Mutating a minibinder against a Streptomyces GST N-terminal domain-containing protein

The target is a GST N-terminal domain-containing protein from Streptomyces, possibly one domain of it: MPETTARSSLPCTPRIPCSADTPTPLVRGRIGVDRAGGFYPAPHRYELFLTEGCPESRALLSAVALLGLKGSVYVTTVPERPADAPEAHAALLSAYEATVHPFTGAPAVPALVDRWSGRLVSNHTADILDDLTGPLSEQVS

The starting binder is: MSRKEMEKIAETLLTIRDVLGLSKRQLIRIFRRYLKKRGEYTEEEIERAIEEFEELLDEYLEERKKN

The two are predicted to dock like this:
């Protein structure tokens, strides 16, 4: 019996990592490039994946609330255990697999995903905030 | 905008700044966007609020340096 745990249950499913805690490949796509860039702003196009217990996720959620973006950007909070929300986890993993070649490891959050193409736009939190503040805020109203 | 509203927004933005490493310029840009989305302010009122907001941020940041 392993001596390393005092709990009666062990986590068997990998947890969704916060990008600050893992060397996940960095994707630096930006919103607002022309059609040649592929990610122009539109309401209900982008989905922001976050998780509880991640300071960067909480900061982005606060920014979304302050900027009034909950009605135009989808926000999905993925539980620590992917089994508690398997469809959200699968969507996030799919976006990484569609964008990073090869992708190995666990998909990290925060992550901004383009629902139209299924590709990951960015997992760089500062860039995500810039895009929320700028082009994604201009599309509201 | 009342001073109390501005203080609440500054506290929120400074919490975000502490996590994400934002510059003061980025905080002011977010505040300007917030004012524009409310649609209640002329351009002159926005610029005056920005000046007051920057001063408030400077005060808060100086207080944090003392600790």

All structures here are computed rather than measured, so read every effect on binding as a prediction.

Does L20E+R29N make binding tighter, looser or the same as in the starting design?

Prediction: Much looser. Binder L20, in helix 1, rests against target E56, A59 and T125, while binder R29, in helix 2, forms a salt bridge with target D130. The mutant cannot be placed reliably on the target. A carboxylate beside target E56 and the loss of a charge pair could both hurt, but their effects cannot be separated.

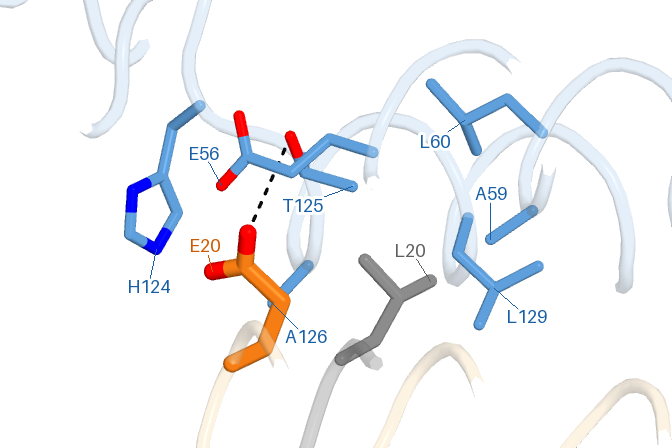
L20E is shown with the old side chain gray, the new one orange, and target residues, including E56, A59 and T125, blue. Throughout, dashed lines are the polar contacts of just the one model drawn; some don't hold up in repeat predictions, and the text doesn't count them.

With E51A, would the binder hold the target more firmly?

Prediction: Yes, more firmly. Neither glutamate nor alanine at this helix 3 position keeps a steady contact with the target. Elsewhere, binder R29 gains packing against target T133, and binder K37 loses its hydrogen bond to the backbone of target L67. The benefit may be indirect, perhaps because alanine favors a helix. E51A is carried forward.

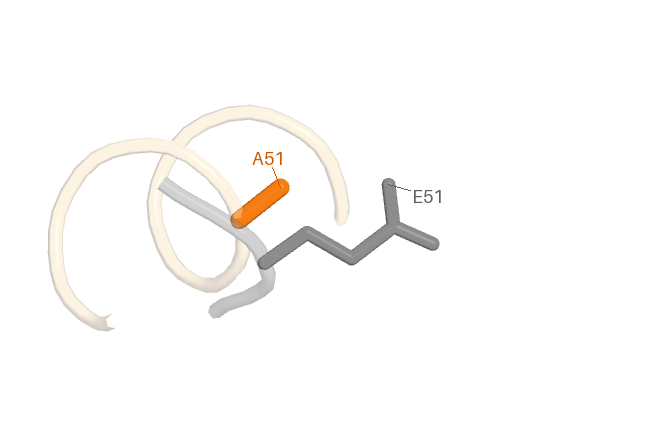
E51A is shown with no target residue near enough to draw.

Does Y34W improve binding over the E51A design?

Prediction: No, it is a large regression. Either ring at this helix 2 position lies against target L66, but in the mutant, binder R33 loses its hydrogen bond to the backbone of target T133. The larger indole finds no new partner and may disturb how the helix sits.

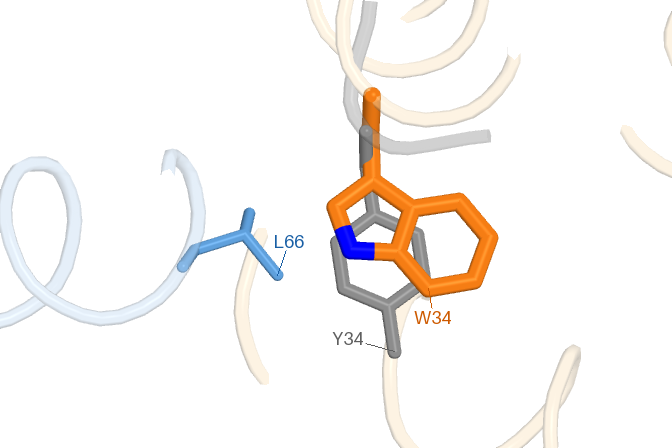
Y34W is shown beside target L66.

Does K37P outperform the best design so far at binding?

Prediction: No, it underperforms. Binder K37 lies against target L67 and S137, whereas proline only grazes S137. Binder R33 trades its contacts with those two residues for target G134, and binder R29 leaves target T133. Proline has no backbone amide hydrogen and probably distorts this part of helix 2.

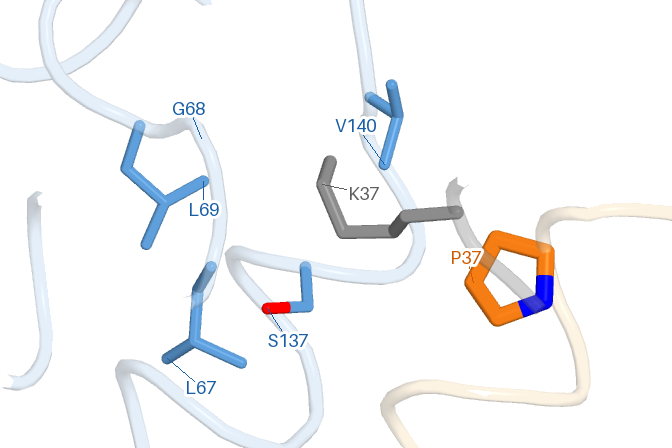
K37P is shown with target L67, G68, L69, S137 and V140.

What is I16L likely to do to binding?

Prediction: Likely diminish it greatly. In helix 1, binder I16 fits against target A59, S62 and A63, and leucine keeps only the two alanines. Helix 2 contacts shift too: binder R29 leaves target T133, binder R33 trades target L67 and S137 for G134, and binder K37 regains its bond to the target L67 backbone. The two side chains are equal in size, so shape appears to matter on this patch of small residues.

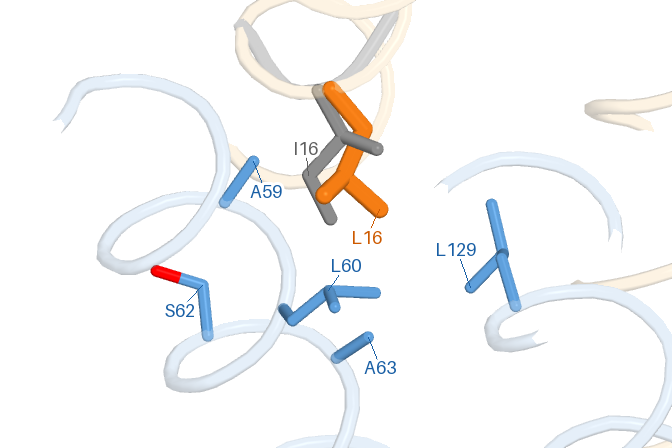
I16L is shown with target A59, L60, S62, A63 and L129.

What is the verdict on L22F: tighter, looser or the same?

Prediction: Far looser. Binder L22 sits in the loop between the first two helices and makes a nonpolar contact with target L129. With phenylalanine, no dependable bound arrangement emerges. A rigid ring may be too large for the space that leucine fills.

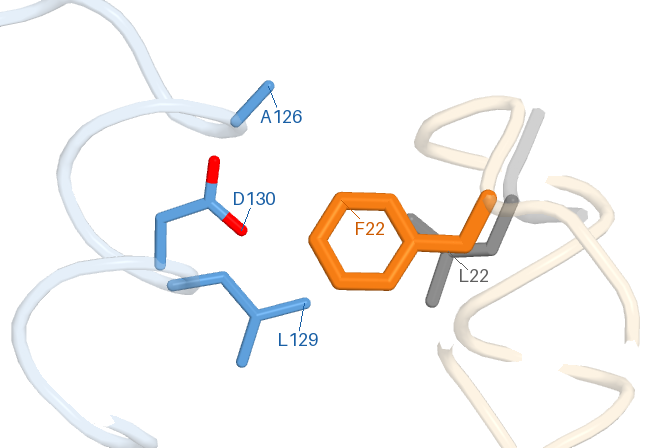
L22F is shown near target A126, L129 and D130.

Would R33H+K37I give the binder a firmer hold?

Prediction: No, a much weaker one. Binder R33 touches target L67, S137 and E138, forms a salt bridge with E138, and hydrogen-bonds to the target T133 backbone. Histidine retains only that hydrogen bond. At binder position 37, isoleucine keeps target L67 but loses S137. Thinner packing along helix 2 may explain the drop, though neither mutation can be blamed alone.

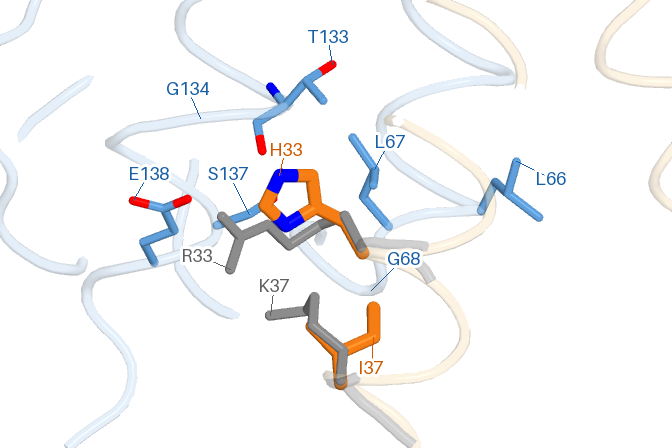
R33H+K37I is shown with target residues including L67, T133, S137 and E138.

Is L13K an improvement in binding?

Prediction: No, a severe regression. Binder L13, in helix 1, leans on target L66, and the lysine mutant has no convincing placement on the target. The likely cost is putting a charged group, which prefers water, into a contact between two leucines.

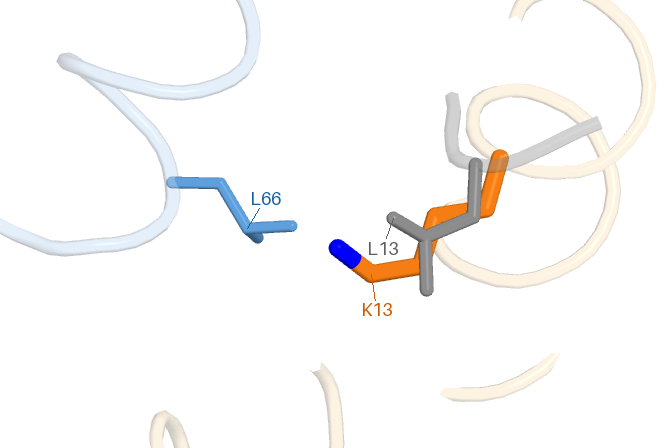
L13K is shown beside target L66, with the mutant laid onto the earlier design's pose.

Does R33Q bind better than the best design so far?

Prediction: Yes, it binds better. Glutamine preserves the packing against target L67 and S137 and the hydrogen bond to the target T133 backbone, while giving up all contact with target E138. The salt bridge therefore seems dispensable. A shorter, neutral side chain may be cheaper to desolvate and hold still, though the contacts alone do not explain the gain. R33Q is carried forward with E51A.

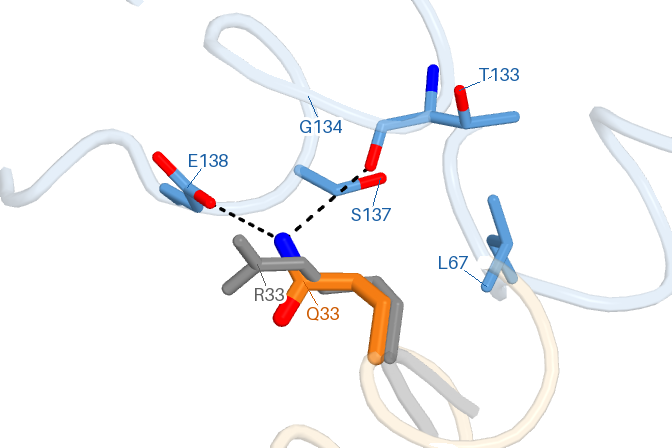
R33Q is shown with target L67, T133, G134, S137 and E138.

What effect is I16M likely to have on the E51A+R33Q design?

Prediction: Likely little or none. Methionine covers target A59, S62 and A63, as isoleucine does, and also reaches target L129. Its flexibility may let it keep the fit at target S62 that leucine loses. The extra reach brings no clear benefit, and the binder keeps I16.

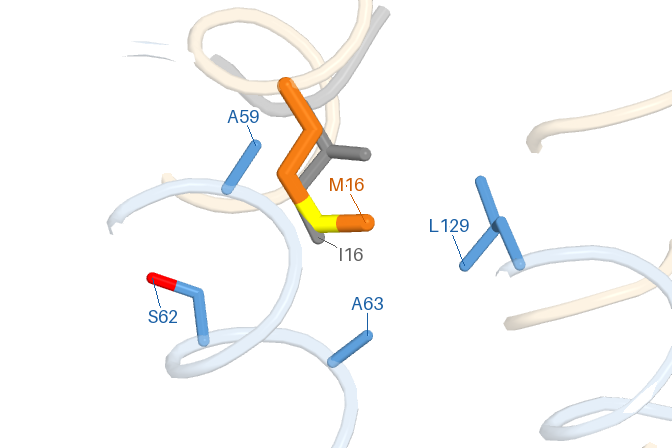
I16M is shown with target A59, S62, A63 and L129.

Is binding tighter, looser or the same with Q33F?

Prediction: Much looser. Phenylalanine lies against target T133, G134 and E138, abandoning glutamine's contacts with target L67 and S137. Its side chain also cannot hydrogen-bond to the target T133 backbone. This largely polar stretch seems to suit a slim amide better than a ring.

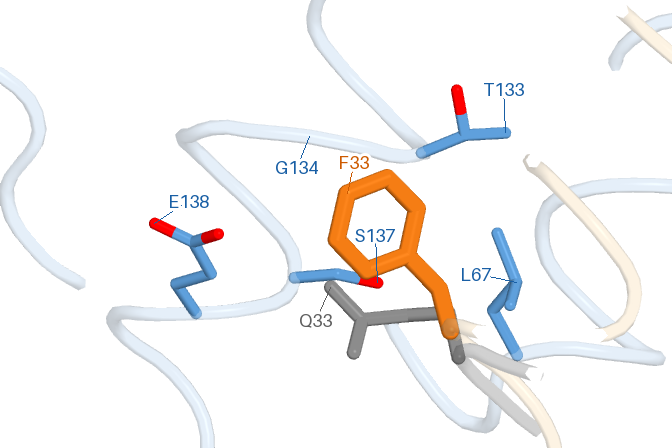
Q33F is shown with target L67, T133, G134, S137 and E138.

If the binder carried Y34E+K37W, would it grip the target more firmly?

Prediction: No, far less firmly. Binder E34 still touches target L66, as tyrosine does. Binder W37 keeps target L67, adds G68 and a hydrogen bond to the L66 backbone, and loses S137. Binder Q33 also loses its bond to the target T133 backbone. Charge against a leucine, the bulk of tryptophan, or both could outweigh the added contacts.

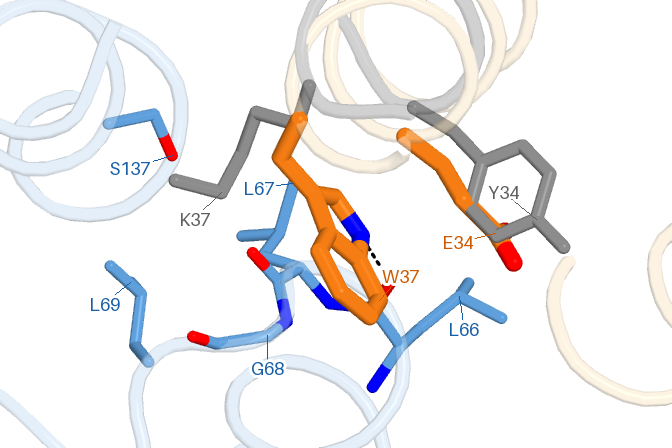
Y34E+K37W is shown with target L66, L67, G68, L69 and S137.

Does L22Y+I30Y represent an improvement in binding?

Prediction: No, a large regression. Binder L22 meets target L129, and binder I30, in helix 2, meets target T133. With two tyrosines, the binder's position on the target becomes uncertain. Crowding would agree with L22F, but the ring at position 22 might suffice, so the effect of I30Y remains unknown.

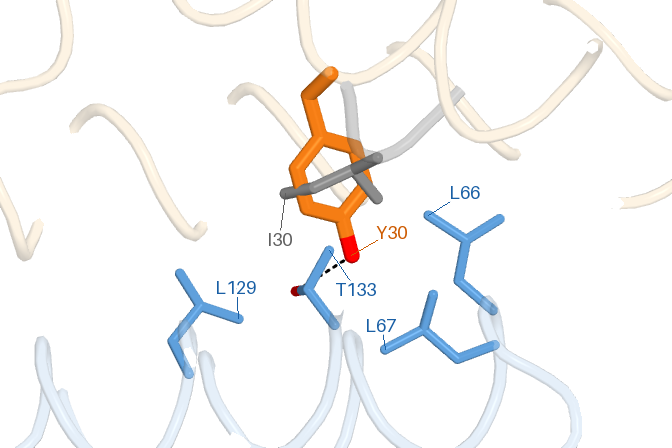
I30Y is shown with target L66, L67, L129 and T133.

Does I9V outperform the best design so far?

Prediction: No, they perform alike. Binder I9, in helix 1, touches target L66, and so does valine. Both are nonpolar and branch next to the backbone, and isoleucine's extra carbon appears to add little. The binder keeps I9.

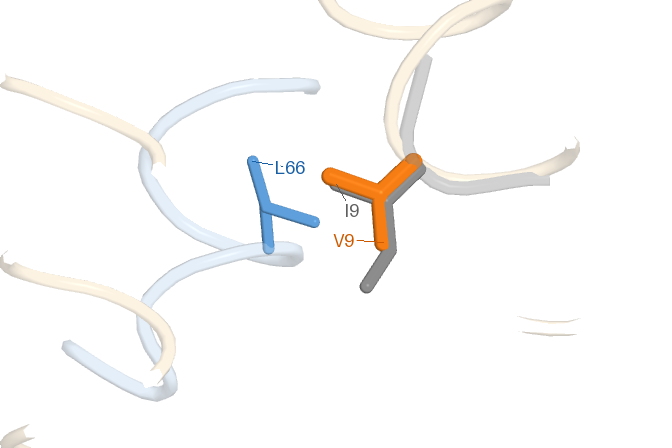
I9V is shown beside target L66.

What is V19A+L56I likely to do to binding?

Prediction: Likely nothing much. Binder V19, in helix 1, covers target P55, E56 and A59, while alanine reaches only P55. Binder position 56, in helix 3, has no lasting target contact with either side chain. Valine's extra packing seems to matter little, unless L56I offsets its loss. Neither mutation is kept.

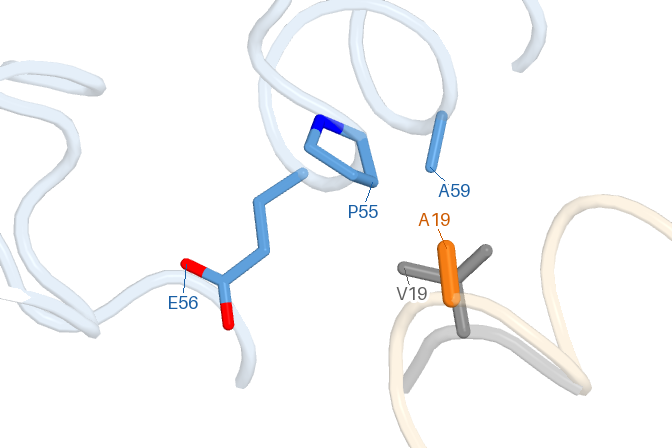
V19A is shown with target P55, E56 and A59.

Does I9L leave binding tighter, looser or the same?

Prediction: Looser. Leucine maintains the contact with target L66, but binder Q33 loses its contact with target S137. Since valine is tolerated, this position may prefer branching close to the backbone, with leucine's more distant fork altering how the binder settles.

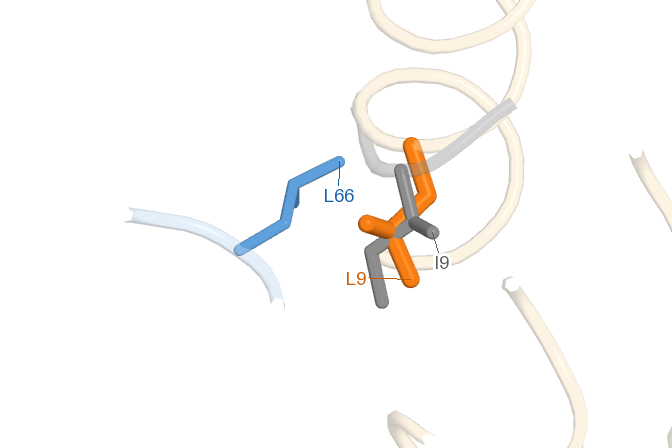
I9L is shown beside target L66.

With Q33 now in the binder, would Y34W give a firmer hold?

Prediction: No, a weaker one. Tryptophan again takes tyrosine's place against target L66. This time no contact changes, so the contacts do not explain the decline. Losing in both backgrounds suggests that extra bulk is unwelcome here.

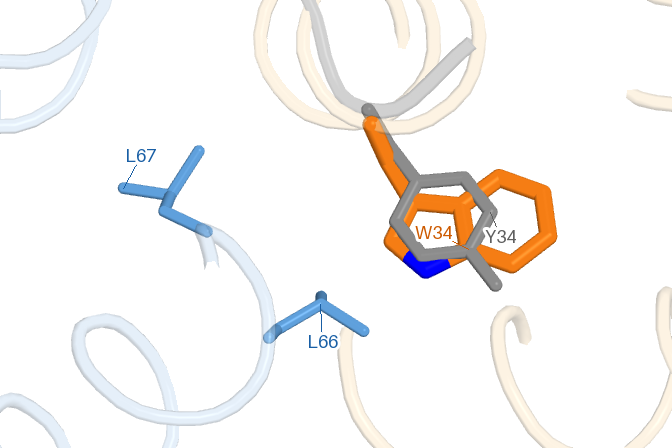
Y34W is shown with target L66 and L67.

Does Y34A+K37N improve binding to the target?

Prediction: Yes, it is an improvement. Despite its small size, binder A34 still touches target L66. Binder N37 replaces lysine's packing with hydrogen bonds to the target L67 backbone and to target S137, while binder Q33 loses its bond to the target T133 backbone. Removing the ring may let the short amide approach its partners, but neither mutation is tested alone, so the credit belongs to the pair. Both are carried forward.

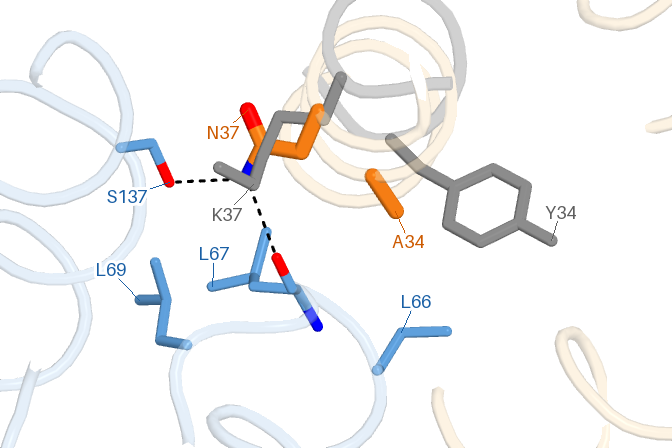
Y34A+K37N is shown with target L66, L67, L69 and S137.

The best design overall is R33Q+Y34A+K37N+E51A, which has a confidently modeled interface and is predicted to bind far better than the start: MSRKEMEKIAETLLTIRDVLGLSKRQLIRIFRQALKNRGEYTEEEIERAIAEFEELLDEYLEERKKN

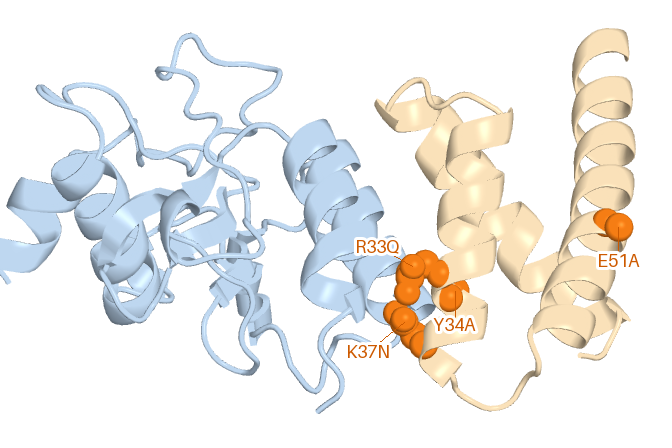
The final complex is shown with the target pale blue, the binder pale orange, and side chains that differ from the start as orange spheres.

For this target, the predictions favor an aliphatic binder face with closely fitted shapes: I9 and L13 against target L66, I16 against target A59, S62 and A63, L20 against target E56 and T125, and L22 and I30 against target L129. The binder tolerates valine at 9, methionine at 16 and, at least alongside L56I, alanine at 19.

Along helix 2, they favor glutamine at 33 against target L67, T133 and S137, and a small residue at 34 paired with a hydrogen-bonding asparagine at 37. Binder R29 retains its salt bridge with target D130, though its own value is never isolated. Away from the interface, alanine is preferred to glutamate at binder position 51.

The predictions argue against leucine at binder positions 9 and 16, lysine at 13, phenylalanine at 22 or 33, tryptophan at 34 and proline at 37. On the weaker evidence of paired mutations, they also discourage acidic side chains at 20 and 34, and rings at 30 and 37.